# A Nanobody Against Acyl Carrier Protein, Swap by Swap

The target is acyl carrier protein from Prosthecobacter, and the sequence shown may be one domain of it.

Target: MSDTLNSVVAIIREAVPGAEINPEADGDRSFKELGIDSLDKMSLLLGIQEKWNLEFTEQEIAELNSINDICRKVG

Starting nanobody, the first baseline (each chain is numbered sequentially): EVKLVESGGGLVQPGGSLRLSCAASGSILLFQAIGWYRQTPGKQRDLVADISHLGRLTYGDSVKGRFTISRDNTKNTVYLQMNSLKPEDTAVYYCYGRGLLPEEYWGQGTQVTVSS

Modelled complex:
């Protein structure tokens, strides 16, 4: 898998311990479908922001709803 | 609304130690950075220490090697262990947090006085 995908998945697993993610199958699944709630989503996005030195707008946060959404944003 | 409440301040002799606590009313995992600033009368607040979301530590030059910041995510609490205290460390210590949509949160402050 790409370095970006690996890094994004690692951040999500750190922010949401116990999340069961198959990177090969779950990339386009919504966070809601993966059992990642809105507070968990905010926490993982803080990790993404720190890793890639980004600041997401409120609109961007609303549009980042899957692993692949994040990968496209940071990649 | 997240609230930050400091405790552990007080009077201590030079060379002594104190441990400050900052309890958050919500999850500290929702902060990009959380930690402490301090202020003496008539001066700007200075960074003492913070811890980033991913756990990176930052210390002010004057406290490095003497102070240790840590966090307990299960208790939503941040700690500042202050060792080898000097009169120059006398200040009001404020807990500070910065959130996702760069929202800033400040505690009420706790007085630390280092005097013989």
């Amino acid at each position: 898998m790409s370095d970006t995908l690996n890094s994004v998945v690692a951040i999500i697993r750190e922010a949401v311990p116990g999340a069961e993610i198959n990177p090969e199958a779950d990339g386009d699944r919504s966070f809601k479908e993966l059992g990642i709630d809105s507070l968990d989503k905010m926490s993982l996005l803080l990790g993404i922001q720190e890793k890639w030195n980004l600041e997401f707008t409120e609109q961007e946060i609303a549009e980042l709803n899957s692993i692949n959404d994040i990968c496209r944003k940071v990649g | 609304e997240v609230k930050l409440v400091e405790s552990g301040g007080g009077l201590v002799q030079p060379g002594g130690s104190l441990r400050l606590s900052c309890a958050a009313s919500g999850s500290i995992l929702l902060f990009q950075a959380i930690g402490w600033y301090r202020q003496t009368p008539g001066k700007q607040r200075d960074l003492v220490a913070d811890i980033s979301h991913l756990g990176r530590l930052t210390y002010g030059d004057s406290v490095k090697g003497r102070f240790t910041i840590s966090r307990d995510n299960t208790k939503n609490t941040v700690y500042l262990q202050m060792n080898s205290l000097k009169p120059e460390d006398t200040a009001v210590y404020y807990c500070y947090g910065r959130g996702l949509l760069p929202e800033e949160y400040w505690g009420q402050g706790t007085q630390v006085t280092v005097s013989s």

Every structure and binding outcome here comes from a structure prediction model, not from a measurement.

## The second loop, around L54

Categorise F31→T plus L54→E by predicted effect: affinity-enhancing, affinity-reducing or affinity-neutral? In the baseline, F31 in the first loop only grazes the target's L46. L54 in the second loop packs against the target's G47 and E50, and its backbone hydrogen-bonds to E50.

Result: Affinity-reducing, by a large predicted margin; the baseline stays. The model finds no trustworthy placement for this mutant, so there are no new contacts to read. A likely factor is charge: E54 would sit near the target's E50, and like charges repel. The share due to F31→T is unknown.

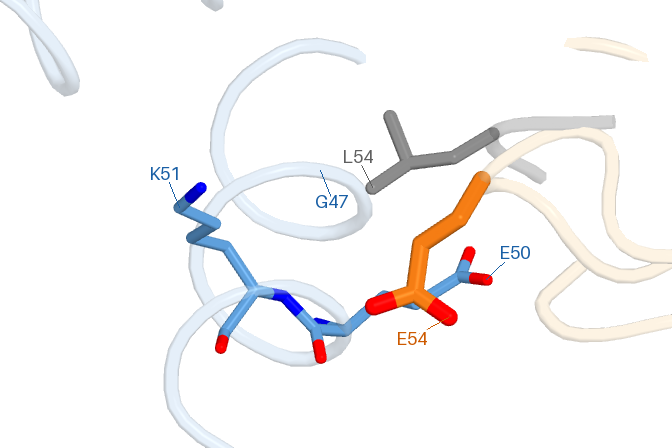
L54→E laid onto the earlier design's pose, near the target's G47, E50 and K51 (old side chain gray, new one orange, target residues blue). The close-ups each come from a single predicted structure, whose polar contacts are dashed; the text goes by what most predictions agree on, which may be fewer bonds.

The budget covers only mutants predicted to bind better. Does L54→F with L100→F and L101→K qualify? L54 touches G47 and E50 as before. In the third loop, L100 packs on the target's M42, L46 and I61, while L101 packs on E58 and I61.

Result: It doesn't; predicted binding falls sharply, and the baseline stays. Again no dependable pose emerges. One possible reason is that K101 brings a charge to oily I61, but three swaps arrived together and none can be singled out.

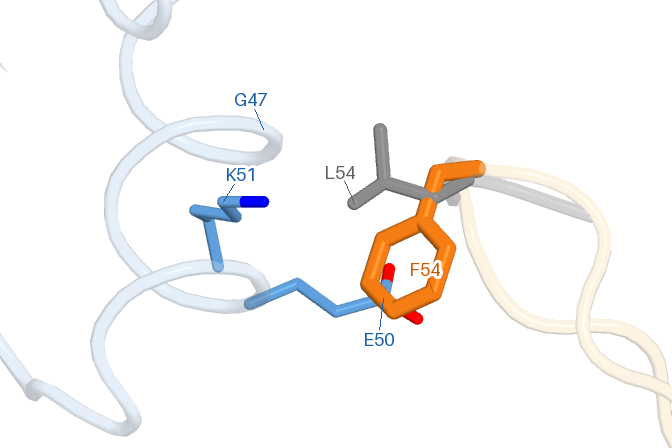
L54→F laid onto the earlier design's pose, near the target's G47, E50 and K51.

What verdict would you give L54→F alone for predicted binding? The leucine being replaced packs on the target's G47 and E50 and holds its backbone hydrogen bond to E50.

Result: Unfavourable; a large drop is predicted, and the baseline stays. The model cannot place this mutant reliably either. Phenylalanine is also oily but bulkier, so it may not fit here while its neighbours stay as they are.

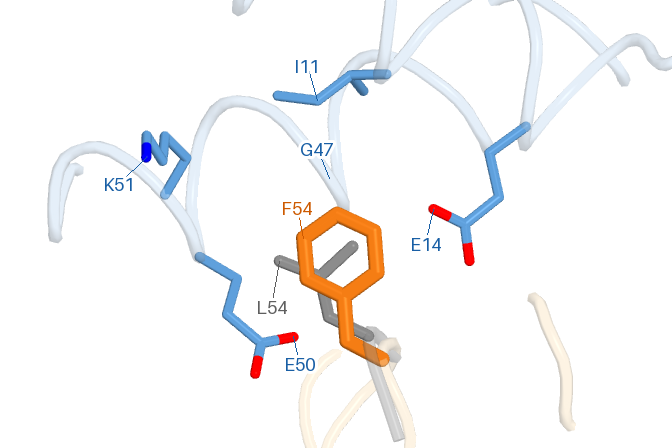
L54→F near the target's I11, E14, G47, E50 and K51.

## The third loop, at position 103

Can you order E103→R without worrying about losing predicted binding? E103 has no steady contact with the target.

Result: Yes, binding is predicted to hold about steady, though with no gain, so the baseline stays as it was. R103 finds no steady contact either. Reversing a charge probably matters little where the side chain meets nothing.

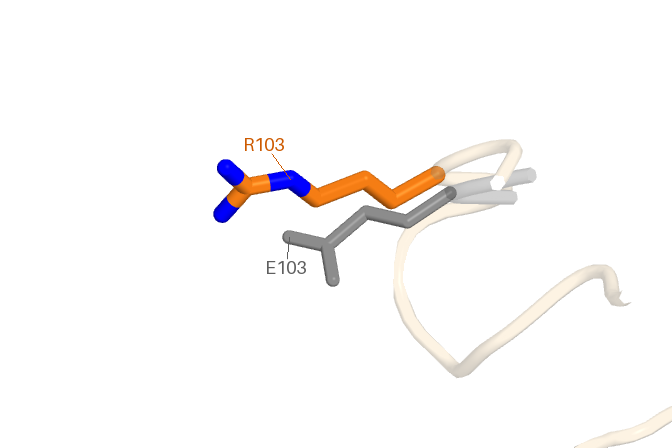
E103→R, with no target residue close enough to be drawn.

## The first and second loops together

Is the mutant with L30→R, L54→V and R56→Y worth pursuing for predicted binding? L30, in the first loop, packs on the target's M42 and S43. L54 covers G47 and E50, and R56 forms a salt bridge with E50.

Result: No, it is predicted to bind far worse, and the baseline stays. No pose can be trusted. Tyrosine lacks the positive charge that lets R56 pair with E50, which may contribute, though the three swaps cannot be separated.

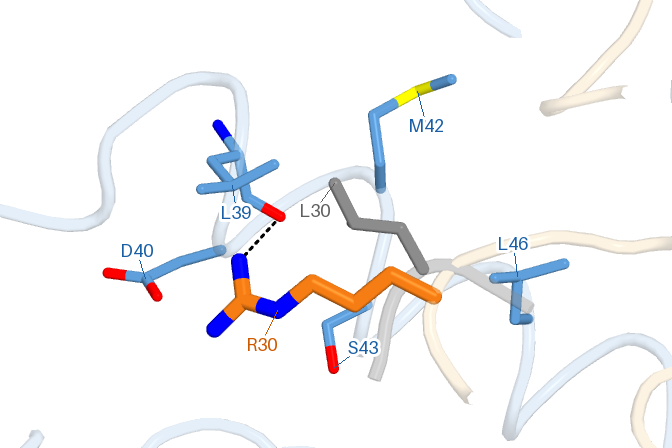
L30→R near the target's L39, D40, M42, S43 and L46.

What do L30→Y, S52→I and H53→F together do to predicted binding? L30 packs on M42 and S43. S52 hydrogen-bonds to the target's E50. H53 packs on S43 and L46; its side chain hydrogen-bonds to the backbone of S43, and its own backbone hydrogen-bonds to E50.

Result: They weaken it greatly, and the baseline stays. The interface is not confidently modelled. Isoleucine and phenylalanine side chains cannot hydrogen-bond, so the polar links from positions 52 and 53 are probably missed.

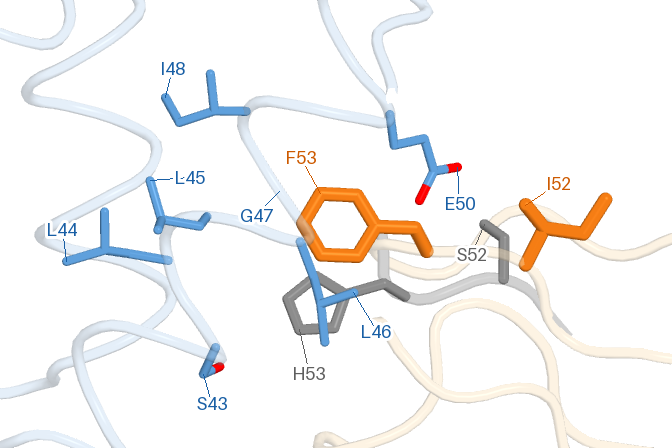
H53→F and S52→I laid onto the earlier design's pose, near target residues including S43, L46, G47 and E50.

## The third loop at L100, with its neighbours

Categorise L100→Y by predicted effect: affinity-enhancing, affinity-reducing or affinity-neutral? L100 packs on the target's M42, L46 and I61, an oily trio.

Result: Affinity-reducing, with a large predicted loss; the baseline stays. The single swap is enough to leave the model without a convincing pose. Tyrosine is larger than leucine and carries a polar hydroxyl, a likely poor match for this spot.

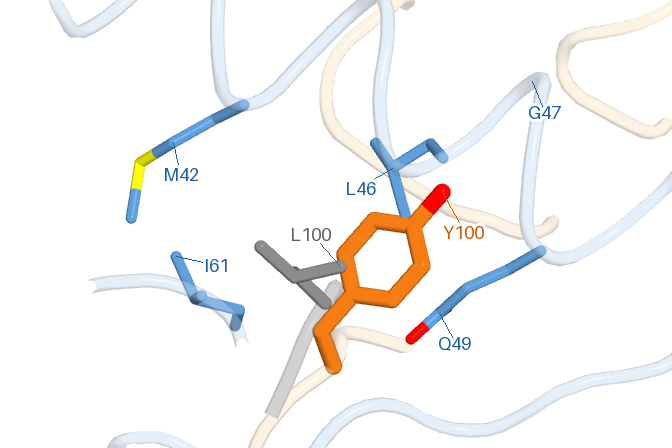
L100→Y laid onto the earlier design's pose, near the target's M42, L46, G47, Q49 and I61.

Only predicted improvements are wanted. Does L30→I with S52→Y and L100→I qualify? L30 packs on M42 and S43, S52 hydrogen-bonds to E50, and L100 packs on M42, L46 and I61.

Result: It doesn't; predicted binding drops by a wide margin, and the baseline stays. No reliable pose is available. Tyrosine is much bulkier than serine and may crowd position 52, but the blame cannot be divided.

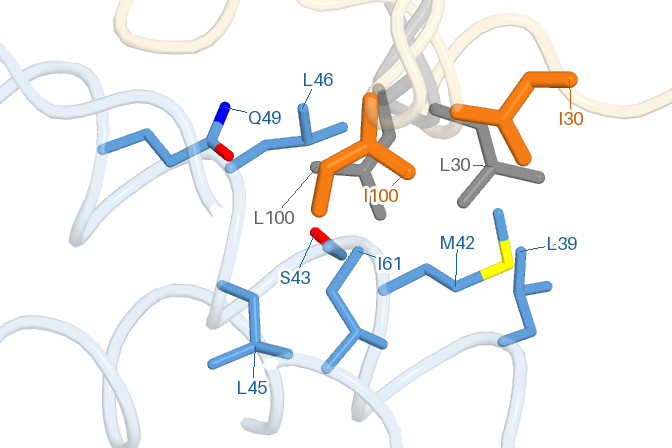
L100→I and L30→I near target residues including L39, M42, S43, L46 and I61.

What verdict would you give L29→I, F31→I and L100→F for predicted binding? L29 and F31 make only glancing contact, L29 with the target's S43 and L46, F31 with L46. L100 packs on M42, L46 and I61.

Result: Unfavourable; a large loss is predicted, and the baseline stays. The mutant's position on the target is too uncertain to interpret. The extra bulk of F100 may be a problem, though no swap here is tested alone.

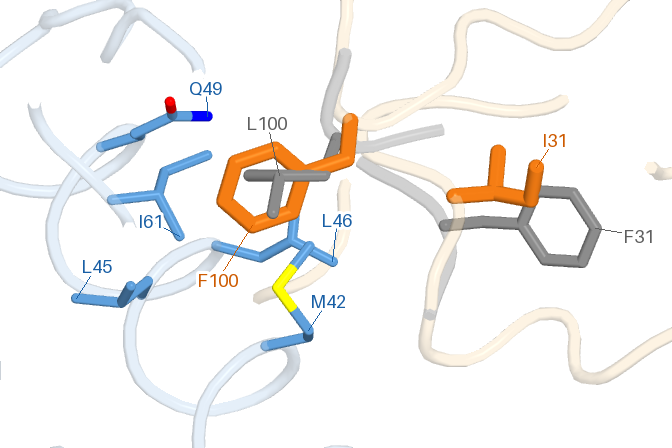
L100→F and F31→I near the target's M42, L45, L46, Q49 and I61.

Can you order L30→F, H53→F and L100→I without worrying about losing predicted binding? L30 packs on M42 and S43, and L100 on M42, L46 and I61. H53 packs on S43 and L46, with its side chain bonded to the backbone of S43 and its backbone bonded to E50.

Result: No, binding is predicted to be worse, though not drastically; the baseline stays. This time there is a pose. F30 merely brushes S43 and L46. I100 keeps its old contacts and adds L45 and Q49. F53 gains A15 and G47 but loses the side-chain hydrogen bond to S43, which phenylalanine cannot make. That loss may outweigh the added packing.

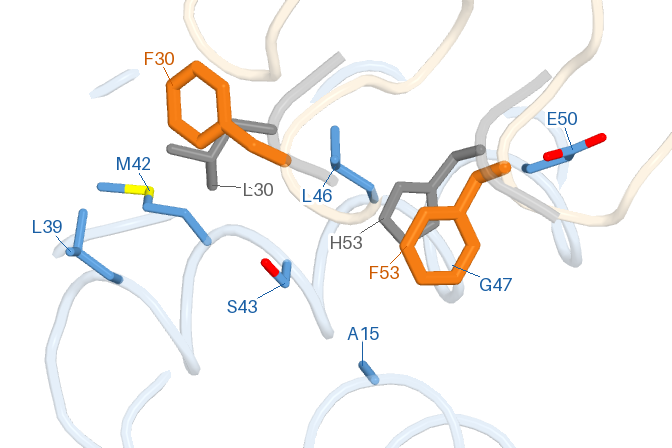
H53→F and L30→F near target residues including A15, M42, S43, L46 and E50.

## The first loop at L30

Is L30→Y, on its own, worth pursuing for predicted binding? L30 packs on the target's M42 and S43.

Result: No, it is predicted to bind worse, and the baseline stays. Y30 keeps S43 but trades M42 for L39. Tyrosine's larger, more polar side chain may suit this largely oily patch less well than leucine.

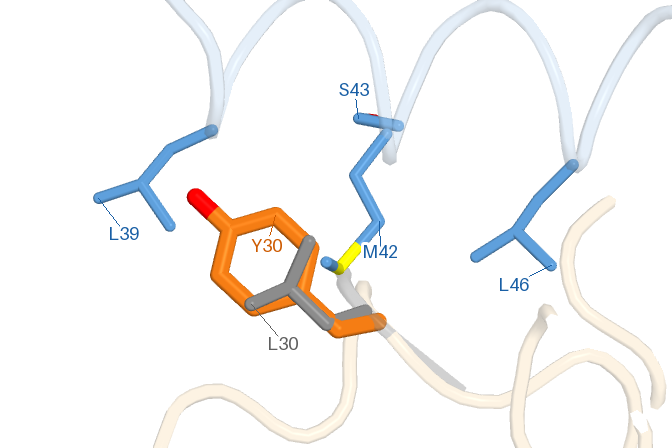
L30→Y near the target's L39, M42, S43 and L46.

## The second loop, positions 53 and 54

What do I34→V, H53→Y and L54→F together do to predicted binding? I34 has no steady contact with the target. H53 packs on S43 and L46 and hydrogen-bonds to S43's backbone, while L54 packs on G47 and E50. Both 53 and 54 also bond to E50 through their backbones.

Result: They strengthen it greatly, and this mutant becomes the new baseline. Y53 keeps every H53 contact, adds a hydrogen bond to S43 itself and reaches G47. F54 adds I11. Elsewhere, L29's backbone bonds to S43 and Q32 bonds to E50. Tyrosine offers both an aromatic ring and a hydroxyl, which probably suits this mixed surface, but the three swaps are not yet separated.

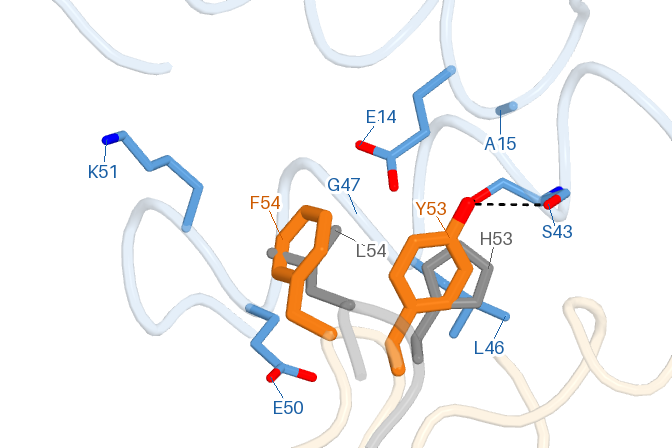
H53→Y and L54→F near the target's E14, A15, S43, L46, G47, E50 and K51.

Categorise F31→L, Y53→F and F54→K on the new baseline: affinity-enhancing, affinity-reducing or affinity-neutral, as predicted? F31 grazes L46. Y53 and F54 make the contacts just described.

Result: Affinity-reducing, with a large predicted fall; the baseline stays. The model offers no pose worth reading. Y53→F removes only the hydroxyl, and F54→K exchanges an oily ring for a charged chain. Either may hurt, and the combination doesn't say which.

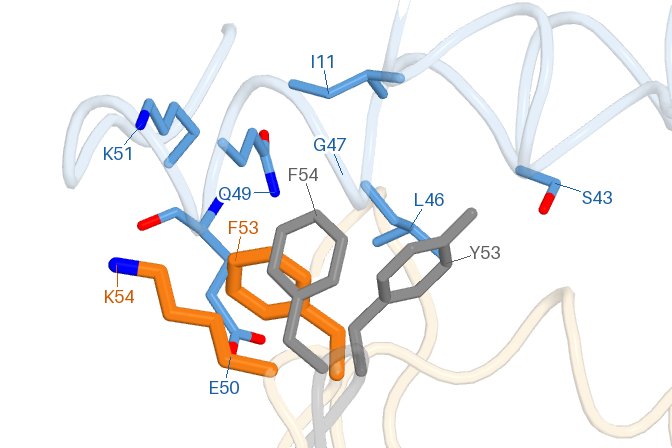
Y53→F and F54→K laid onto the earlier design's pose, near target residues including I11, S43, L46, G47 and E50.

## Position 103 again

Only predicted gains count. Does E103→R qualify on this baseline? E103 still has no steady contact with the target.

Result: It does; predicted binding improves, and the mutant becomes the baseline. R103 touches nothing steadily, and L100 even loses a contact with L45. The contacts don't explain the gain, nor why the same swap was flat on the starting design.

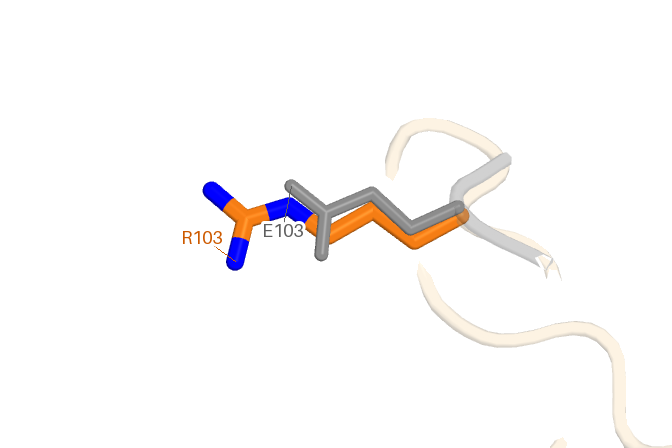
E103→R, with no target residue close enough to be drawn.

## The second loop at S52

What verdict would you give S52→N for predicted binding? S52 hydrogen-bonds to the target's E50.

Result: Unfavourable; a large drop is predicted, and the baseline stays. N52 keeps the bond and also packs on E50. Around it, however, Y53 and F54 lose their backbone bonds to E50, and Q32 loses its bond to the backbone of L46. Asparagine's extra size may disturb these neighbours.

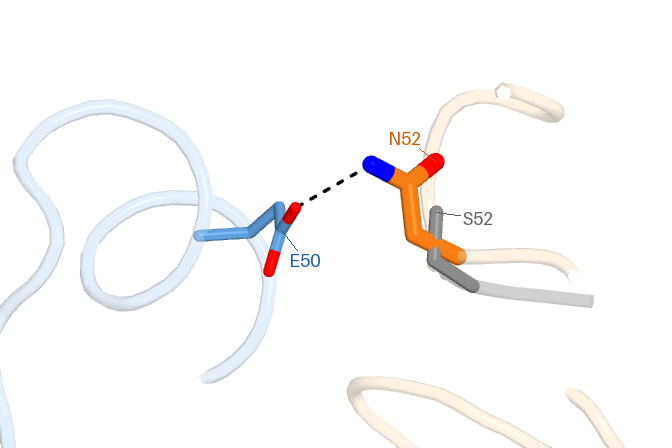
S52→N near the target's E50.

## The first loop, positions 28 and 33

Can you order I28→L with A33→K without worrying about losing predicted binding? Neither residue has a steady contact with the target.

Result: Yes, binding is predicted to improve, and this mutant becomes the baseline. The new side chains still touch nothing steadily, but R98 in the third loop gains a salt bridge with the target's E55. That pairing of opposite charges may help; how the swaps lead to it is unclear, as is the share of each.

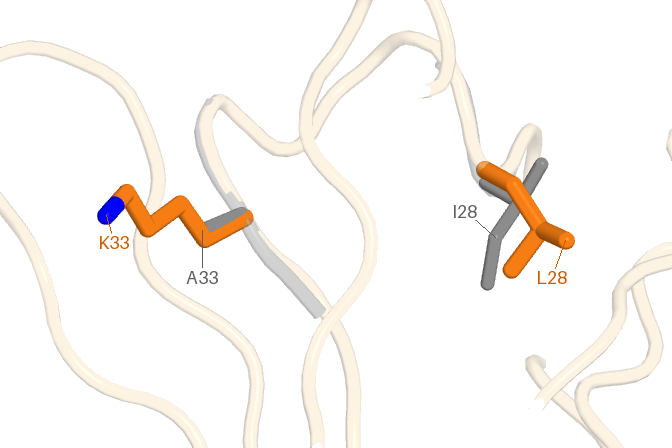
I28→L and A33→K, with no target residue close enough to be drawn.

## Positions 53 and 54 revisited

Is the mutant with Y53→H and F54→L, which restores both starting residues, worth pursuing for predicted binding? Y53 bonds to S43 and packs on S43, L46 and G47. F54 packs on I11, G47, E50 and K51.

Result: No, it is predicted to bind far worse, and the baseline stays. H53 loses the bond to S43's side chain and the contact with G47; L54 loses I11 and K51. L29's bond to S43 and Q32's bond to E50 vanish too. The smaller pair probably covers less of the target.

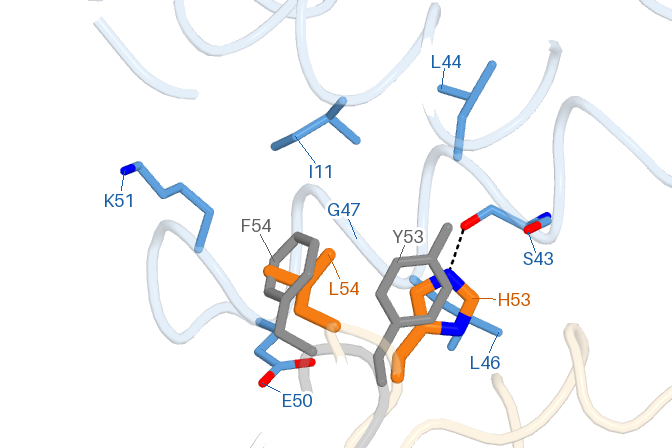
Y53→H and F54→L near target residues including I11, S43, L46, G47, E50 and K51.

## The third loop at L100

What does L100→D do to predicted binding? L100 packs on M42, L46 and I61.

Result: It weakens it greatly, and the baseline stays. No credible pose results. A negative charge is likely a poor guest among oily side chains.

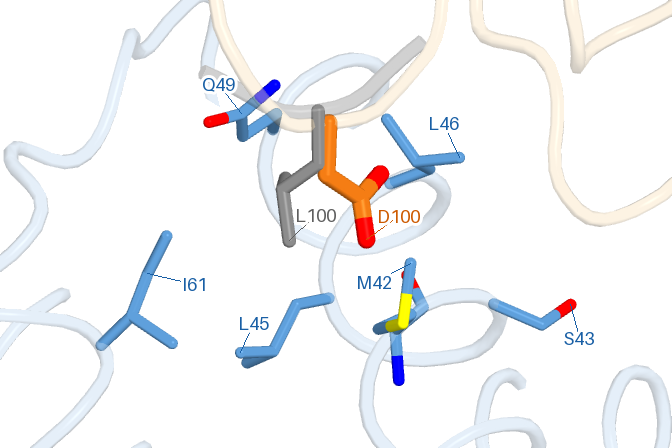
L100→D laid onto the earlier design's pose, near target residues including M42, L46, Q49 and I61.

## The final design

The best design overall is the last baseline, carrying I28→L, A33→K, I34→V, H53→Y, L54→F and E103→R. It is predicted to bind far better than the start, with a confidently modelled interface.

Final nanobody: EVKLVESGGGLVQPGGSLRLSCAASGSLLLFQKVGWYRQTPGKQRDLVADISYFGRLTYGDSVKGRFTISRDNTKNTVYLQMNSLKPEDTAVYYCYGRGLLPREYWGQGTQVTVSS

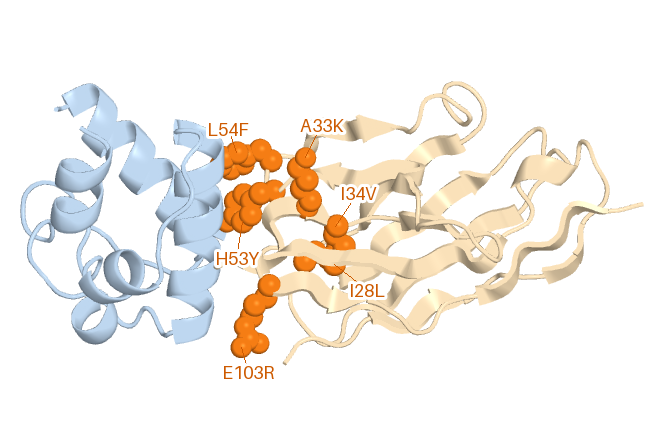
The whole final complex, target pale blue and binder pale orange, with side chains that differ from the start as orange spheres.

## What this target wants from a binder

The predictions favor an aromatic pair at binder positions 53 and 54. Y53 bonds to S43 and packs beside it, while F54 spreads over I11, G47, E50 and K51. The two seem to work together: F54 beside H53 fares badly, and restoring H53 and L54 costs a great deal. Y53 beside L54 is untested.

Position 100 wants leucine against M42, L46 and I61. Tyrosine and aspartate each fail there alone; phenylalanine and isoleucine appear only in losing combinations. Position 30 also favors leucine, since tyrosine alone is worse.

Around the target's acidic E50, the predictions favor small, polar S52, with even asparagine too disruptive. R56 supplies a matching positive charge, though its loss was tried only alongside other swaps. Q32 bonds to L46's backbone, Q49 and E50, and was never changed.

Avoid negative charge near E50 or in the oily patch under L100, and avoid giving up hydrogen bonds to S43. Away from the contacts, R103 and the L28 and K33 pair are predicted to help on the improved design, for reasons the contacts only partly show.